# Shaping a nanobody against the archaeal UPF0179 protein DRN89_00065

Target sequence: MSEKKITTFVGEAQAIEGLTFVFVGKTTECDECKLKPVCIDNLEKGRVYRVVSVKDKVHSCPIHKDHVRLVEVEIAPIDVLIDPNLAYEGAIITFTPLLCHEERCKYYRYCHPPGLNPGEKCRIIKVKKKVQCPIDGVLMKATVIPQL

Starting nanobody: QVQLQESGGGLVQAGGSLRLSCAASGSIYNIKAMGWYRQAPGKEREFVAGITNIRSTKYADSVKGRFTISRDNAKNTVYLQMNSLKPEDTAVYYCAVAEGYPGDDFDFDLDDMDYWGQGTQVTVSS

Modelled complex:
């Protein structure tokens, strides 16, 4: 439901409630920036975050051509395909997708989601619907939150 | 659980305008996208217009320039302004919501919409 809120700075284009982004890490310009503890060091590279509130405070940033804006974010829930036998809301499971190579599959991103690696634990927050995988049979579309 | 309530349909003469609205309520953790679809008698349901949580919009070719989609994130409400209506626009219009967190693109495929409204009739007389 509600997750730990993290205060950070994002570019103005990302300062929209509900927007999700993958945190890709820092550039070398960030190493000497006074905002680094709040902008970079508080986020985990490769995770998906969701903007939950946008604040009035702004600062100049050499990376973003406009400026950065203070926001609150949470680790974003992620849509995945899981074993239907494990698909119970509230359950904590280990993410173990079939790692197939078919990039043209409409479900490719549900087996290779941003922000969640195979072998990581996650909590199921929503069970959606069954889908038919031509390789792995019936799978369940679900929404999960990484348990870090 | 999740309810979508459409309003604003009705009877209008060709060349006229209508504004549809759809409010989403219930247990929704994140609205990734909201869209409008329509189904005329004897035809398959088709995409009309959609808008994402970052306000990126998409329109069917048949409505571009005449229809405008917008959303109010605070109210979880989507609007469809329909101008220059034609008899070919006559259909039941359905609101739909996709819940979740994206990949880069959202193409408004019918199978990717999670919740559907009951529909509202739009009739355009010649």
């Amino acid at each position: 439901m509600s997750e730990k809120k993290i205060t950070t700075f994002v570019g103005e284009a990302q300062a929209i409630e509900g927007l999700t982004f993958v945190f890709v890490g820092k550039t070398t310009e960030c190493d000497e920036c006074k905002l680094k503890p709040v902008c970079i060091d508080n986020l985990e590279k490769g995770r998906v975050y969701r903007v939950v509130s946008v604040k009035d405070k702004v600062h100049s940033c050499p990376i973003h051509k406009d400026h950065v804006r203070l926001v609150e974010v949470e680790i974003a829930p992620i849509d995945v395909l899981i074993d239907p036998n494990l698909a119970y809301e509230g359950a904590i499971i280990t993410f173990t997708p079939l790692l197939c190579h078919e990039e043209r599959c409409k479900y490719y991103r549900y087996c290779h989601p941003p922000g969640l690696n195979p072998g990581e634990k996650c909590r199921i927050i929503k069970v959606k619907k069954k889908v038919q995988c031509p390789i792995d049979g019936v799978l369940m579309k679900a929404t999960v939150i990484p348990q870090l | 659980q999740v309810q979508l309530q459409e309003s604003g349909g009705g009877l209008v003469q060709a060349g006229g305008s209508l504004r549809l609205s759809c409010a989403a309520s219930g247990s929704i953790y994140n609205i990734k996208a909201m869209g409008w679809y329509r189904q005329a008698p004897g035809k398959e349901r088709e995409f009309v217009a959609g808008i994402t949580n970052i306000r990126s919009t998409k329109y069917a070719d048949s409505v571009k320039g005449r229809f405008t989609i917008s959303r109010d994130n605070a109210k979880n409400t989507v609007y469809l302004q329909m101008n220059s209506l034609k008899p070919e626009d006559t259909a039941v219009y359905y609101c739909a919501v996709a819940e979740g967190y994206p990949g880069d693109d959202f193409d408004f495929d019918l199978d990717d919409m999670d919740y559907w409204g009951q529909g509202t009739q739009v009739t355009v007389s010649s």

The site is rich in lysine. Acidic side chains in the binder's CDR3 loop pair with target K106, K126, K128 and K141, while CDR1 rests against target P77 and I125, and CDR2 meets target G18 and L19.

Numbering is sequential along each chain, not by an antibody scheme, and residues belong to the binder unless marked as the target's. Every structure and effect on binding here is a computed estimate, not a measurement.

## 1. Mutant P102->V

Q: Is binding gained or reduced with P102->V in CDR3?

A: Neither; predicted binding is about the same. Proline only grazes target T20, whereas valine lies against target D79, R109 and Y110. These added contacts bring no clear benefit, so proline stays.

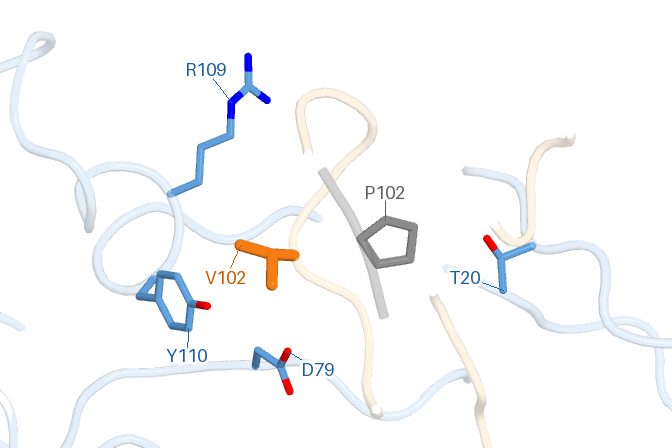
P102->V near target T20, D79, R109 and Y110, with the old side chain gray, the new one orange and target residues blue. Throughout, dashed lines are the polar contacts of just the one model drawn; the text counts only contacts that most of the models share.

## 2. Mutant D111->K

Q: Does D111->K in CDR3 compromise binding relative to the best design so far?

A: Yes, it is predicted to. D111 forms a salt bridge with target K106 and a backbone hydrogen bond to target K129. The mutant has no reliable pose, plausibly because lysine turns an attraction into repulsion.

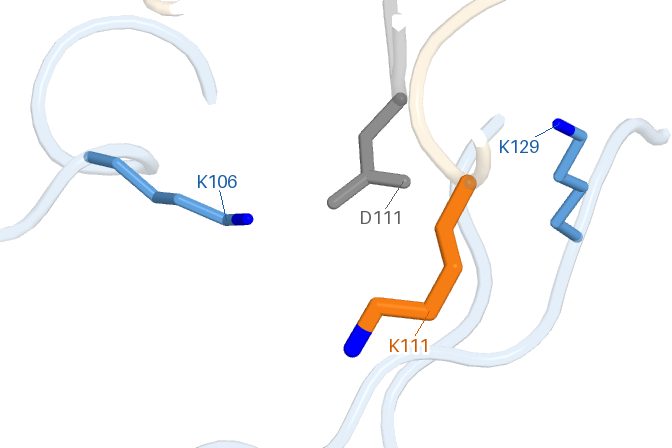
D111->K beside target K106 and K129.

## 3. Mutant N30->Y, Y101->S, P102->F, D114->Y

Q: Is the mutant with N30->Y, Y101->S, P102->F and D114->Y an improvement?

A: No, it is a predicted step backward, and its placement is uncertain. N30 had rested on target R50, Y101 on target T20, R50, A76 and P77, and D114 had paired with target K128. Losing that ring and charge may hurt, but no change is isolated.

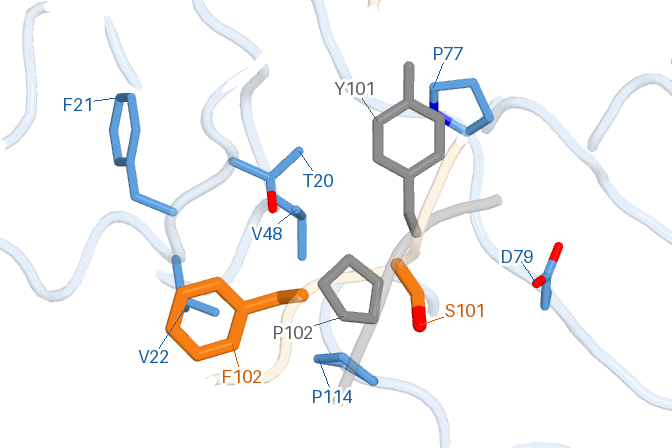
Y101->S and P102->F among target T20, V22, V48, P77, D79 and P114.

## 4. Mutant Y29->S, N30->S, G100->N, P102->V

Q: Following Y29->S, N30->S, G100->N and P102->V, how does the binder compare with the best design so far?

A: It is predicted to bind far better, and all four changes are kept. The pose shifts. In CDR1, S29 gives up tyrosine's packing and S30 only brushes target R50. In CDR3, N100 hydrogen-bonds to target D79 and T143, where glycine offered little. V102 settles against nonpolar target V48 and P114, its backbone bonding to target R109. Since valine alone was neutral, the gain seems to need at least one companion change.

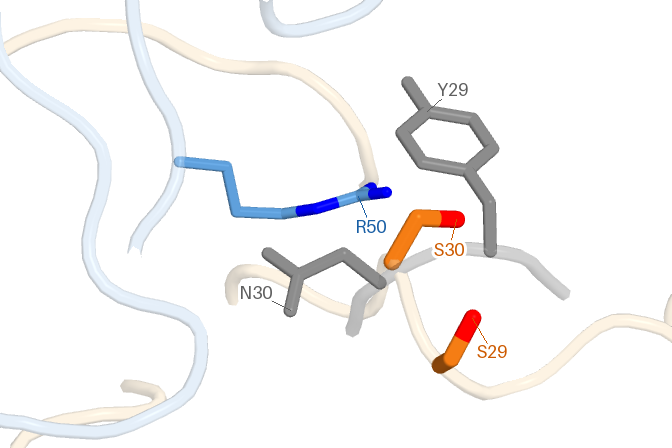
Y29->S and N30->S near target R50, with the earlier binder laid onto the mutant's pose.

## 5. Mutant N100->K, Y101->S, D111->N, Y115->R

Q: How do N100->K, Y101->S, D111->N and Y115->R alter recognition of the target?

A: Predicted recognition worsens greatly, leaving no dependable pose. The replaced residues had bonded to target D79, T143, R109, K106 and K126. Making CDR3 more positive probably also suits this basic surface poorly.

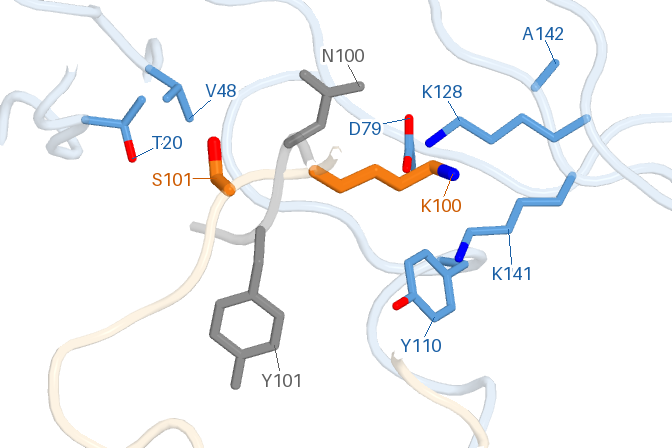
N100->K and Y101->S laid onto the earlier design's pose, near target V48, D79, Y110, K128 and K141.

## 6. Mutant S30->F, A98->D, E99->D, N100->G

Q: Would ordering S30->F, A98->D, E99->D and N100->G give me a better binder?

A: No, a far worse one is expected. F30 gains packing on target R50, but D98 puts negative charge near target D79. The shorter D99 keeps the salt bridge to target K126 and loses that to target K128, while G100 forfeits asparagine's hydrogen bonds. Any of these costs could contribute.

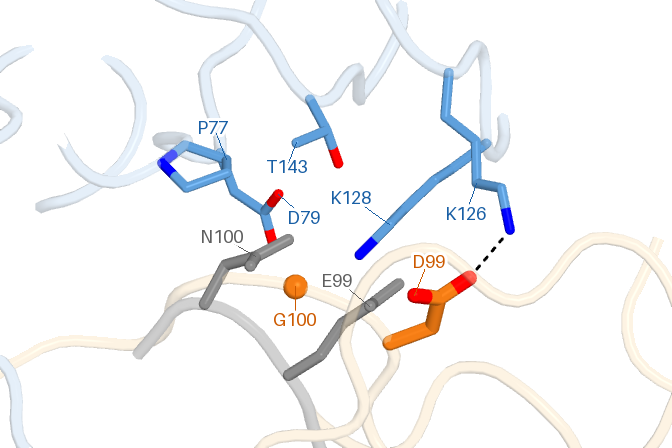
E99->D and N100->G beside target D79, K126, K128 and T143.

## 7. Mutant A98->L

Q: Is binding gained or reduced with A98->L in CDR3?

A: Neither; modelled binding is essentially unchanged, although D111 loses some packing on target K106. Neither alanine nor leucine holds a lasting target contact, which probably explains the tolerance. Alanine stays.

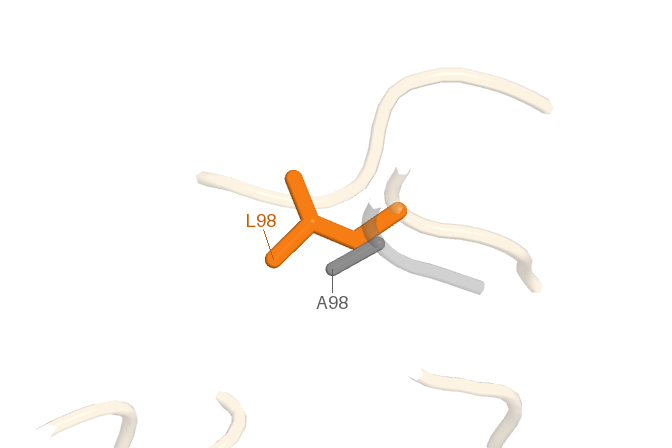
A98->L, with no target residue close enough to draw.

## 8. Mutant N53->K, D111->Y

Q: Do N53->K and D111->Y compromise binding?

A: Yes, severely in the prediction, which finds no convincing pose. N53 in CDR2 had bonded to the backbone of target G18, and tyrosine cannot replace D111's salt bridge to target K106. The lost acid echoes mutant 2, though K53 may share the blame.

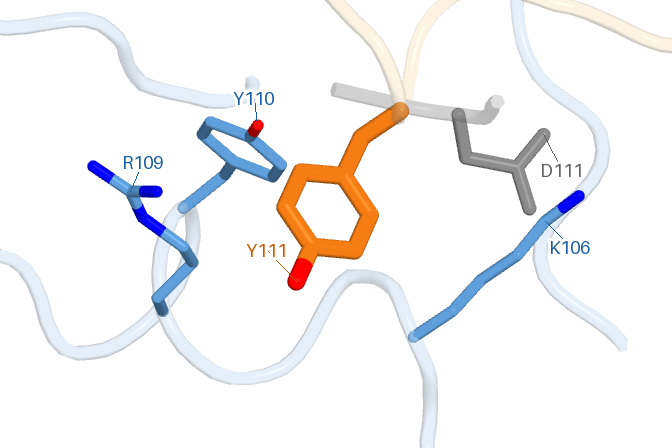
D111->Y beside target K106, R109 and Y110.

## 9. Mutant S30->Y, I54->S, Y101->L, D111->E

Q: Is the mutant with S30->Y, I54->S, Y101->L and D111->E an improvement?

A: No, computed binding falls. Y30 gains contacts with target G18, T20 and R50, but S54 loses most of isoleucine's hold on target I16 and L19. L101 trades a hydrogen bond to target R109 for packing on target Y110. E111 touches target K106 without a salt bridge, suggesting that length matters alongside charge.

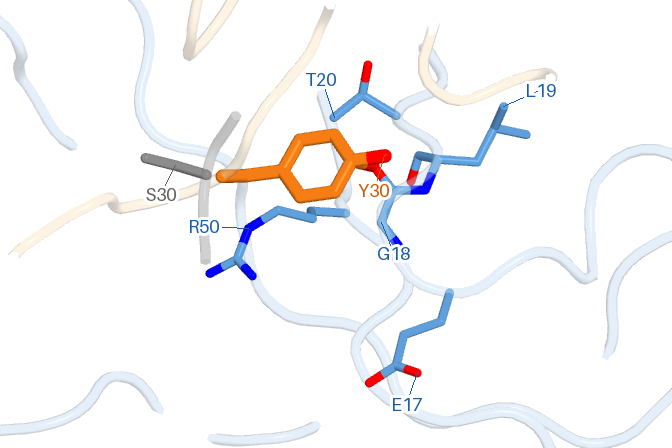
S30->Y beside target G18, L19, T20 and R50.

## 10. Mutant N100->V

Q: Following N100->V, how does the binder compare with the best design so far?

A: It is predicted to bind worse. Valine fits against target I78 and D79, but its side chain cannot hydrogen-bond to target D79 or T143. Y101 and Y115 also lose their bonds to target R109 and K126. This single change suggests that the amide matters.

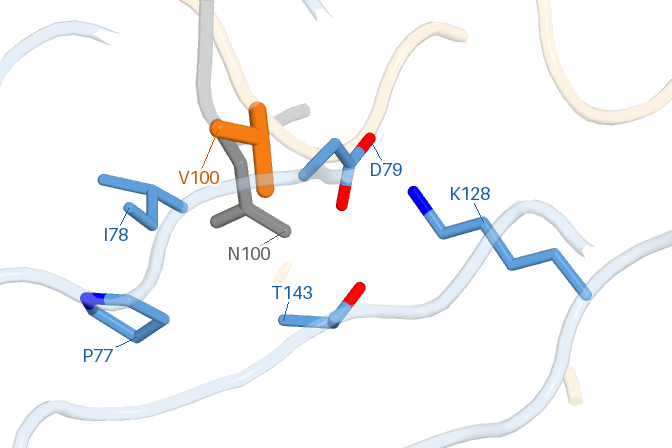
N100->V among target P77, I78, D79 and T143.

## 11. Mutant N100->G, V102->P

Q: How do N100->G and V102->P alter recognition?

A: Modelled recognition worsens sharply, with no trustworthy pose. Restoring the starting CDR3 removes the amide at target D79 and T143 and the valine at target V48 and P114. The CDR1 serines alone therefore do not reproduce mutant 4's gain.

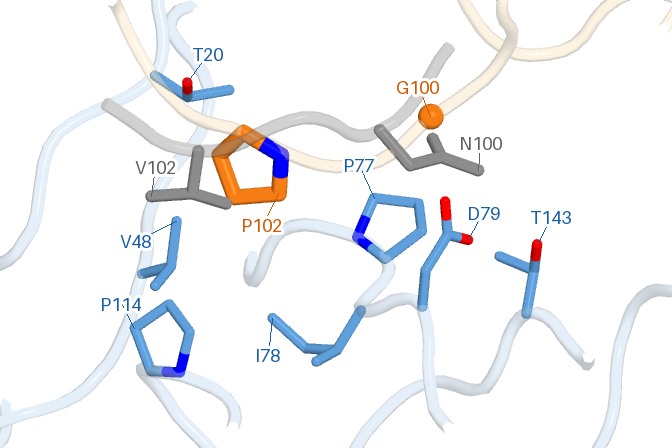
N100->G and V102->P near target V48, D79, P114 and T143.

## 12. Mutant S29->Y, D107->N

Q: Would ordering S29->Y and D107->N give me a better binder?

A: Yes, a better one is predicted, and both changes are kept. Unlike serine, Y29 reaches target M1 and P77, although N53 loses its bond to target G18. Position 107 in CDR3 makes no stable contact either way, so the ring is the more visible explanation, but the two effects are not separated.

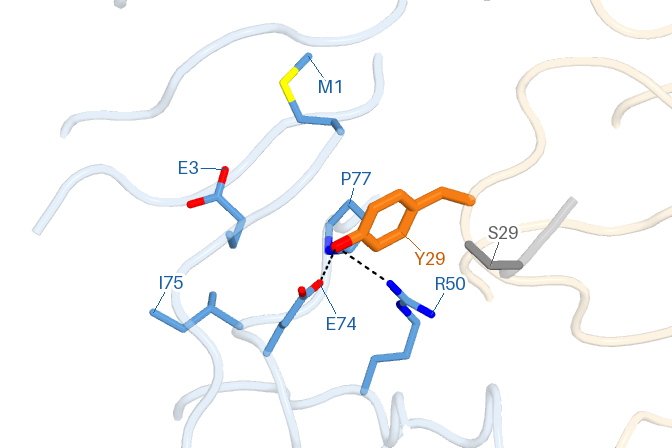
S29->Y near target M1, R50 and P77, with the earlier binder laid onto the mutant's pose.

## 13. Mutant E99->D, D114->E

Q: Is binding gained or reduced with E99->D and D114->E?

A: Predicted binding is greatly reduced, despite unchanged charge. D99 keeps both salt bridges but stops packing against target K128, and E114 loses the bridge to target K141. S27, Y29 and N100 also lose contacts with target K126, P77 and T143, respectively. The acids' lengths apparently help seat the loops.

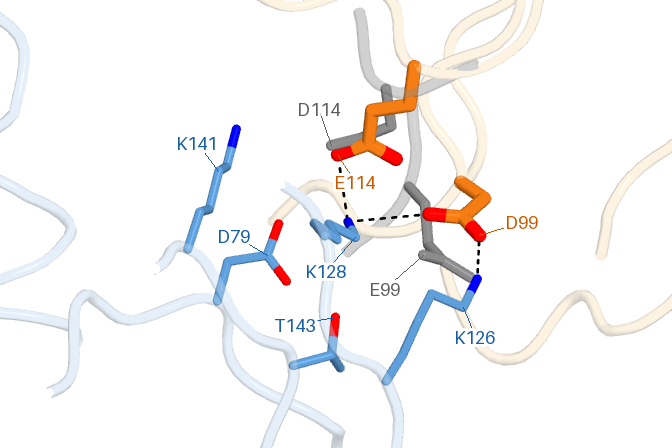
E99->D and D114->E beside target D79, K126, K128 and K141.

## 14. Mutant S30->N, N100->G, V102->P, D112->E

Q: Do S30->N, N100->G, V102->P and D112->E compromise binding?

A: Yes, the expected loss is large. The pose shifts, G100 and P102 largely disengage, and position 30 remains peripheral. E112 adds a salt bridge to target K141, but D114 loses its own. As in mutant 11, removing N100 and V102 is the likely cost.

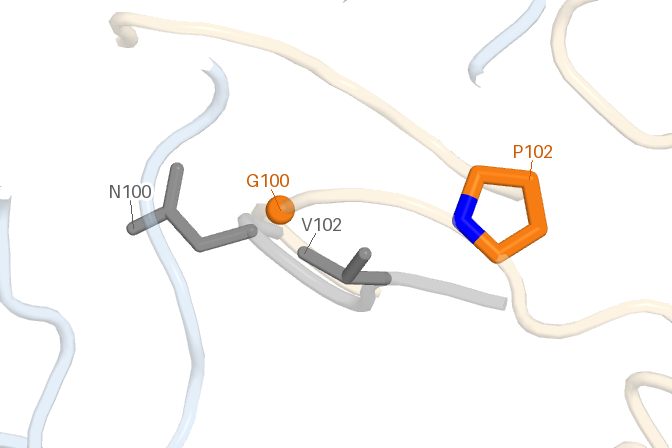
N100->G and V102->P, with the earlier binder laid onto the mutant's pose and no target residue close enough to draw.

## 15. Mutant D112->L

Q: Is D112->L in CDR3 an improvement over the best design so far?

A: Yes, it is a predicted improvement and is kept. Aspartate had hydrogen-bonded to target Y110. Leucine instead lies against target Y107 and Y110, whose rings plausibly favor a nonpolar neighbour, and its backbone bonds to target K141. N100 gains a backbone-to-backbone bond with target D79, although Y101 and V102 lose their bonds to target R109.

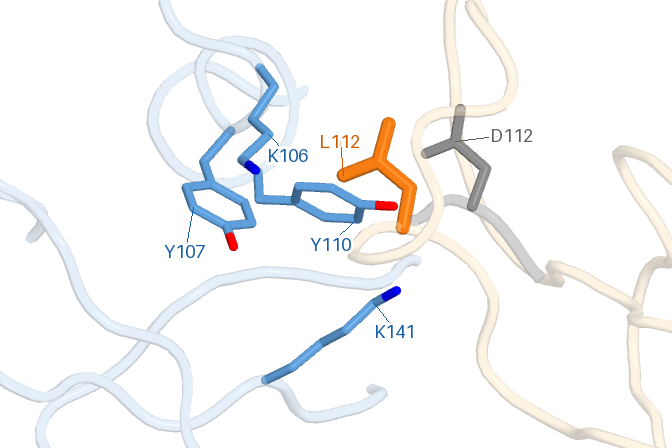
D112->L beside target K106, Y107, Y110 and K141.

## 16. Mutant Y29->S, S56->R, N100->Y, N107->D

Q: Following Y29->S, S56->R, N100->Y and N107->D, how does the binder compare?

A: It is predicted to bind worse. S29 surrenders packing on target P77, I125 and K126. Y100 keeps the backbone bond to target D79 but lacks asparagine's side-chain bonds, consistent with mutant 10. R56 in CDR2 and D107 make no lasting contact.

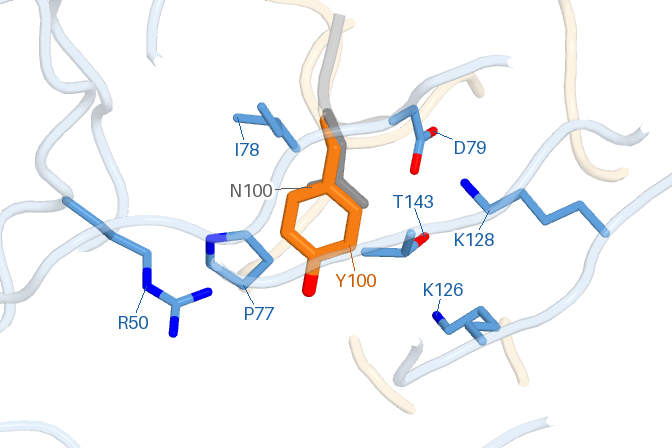
N100->Y among target P77, I78, D79 and T143.

## What this target wants

The best design overall is mutant 15: QVQLQESGGGLVQAGGSLRLSCAASGSIYSIKAMGWYRQAPGKEREFVAGITNIRSTKYADSVKGRFTISRDNAKNTVYLQMNSLKPEDTAVYYCAVAENYVGDDFNFDLDLMDYWGQGTQVTVSS

It carries N30->S, G100->N, P102->V, D107->N and D112->L. Its interface is confidently modelled, and it is predicted to bind far better than the start.

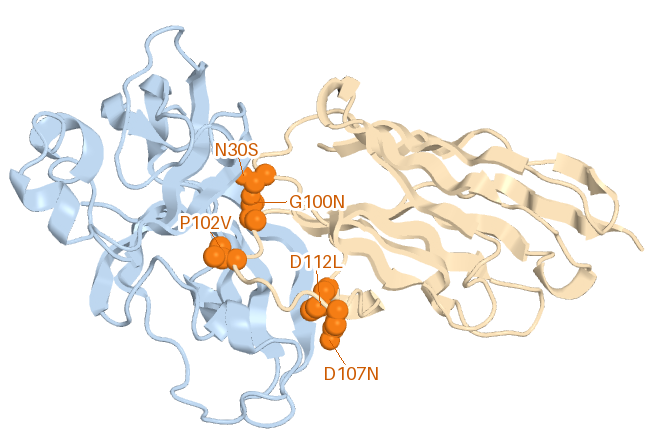
The final complex, with the target pale blue, the binder pale orange and side chains that differ from the start as orange spheres.

The predictions favor an interface carried by CDR3. Position 100 suits asparagine, which bonds to target D79 and T143. Nonpolar side chains suit the nearby patches: V102 on target V48, I78 and P114, and L112 on target Y107 and Y110. Aromatic Y101 covers target R109 and Y110, while Y29 in CDR1 covers target P77, I125 and K126.

Acids meet the surrounding positive charges: E99 pairs with target K126 and K128, D105 with target R109, D109 and D111 with target K106, and D114 with target K128 and K141.

The predictions argue against reversing the charge at 111, replacing the amide at 100, or swapping the acid lengths at 99 and 114 together. An acid is not best everywhere, however: facing the target's tyrosines, position 112 fares better with leucine.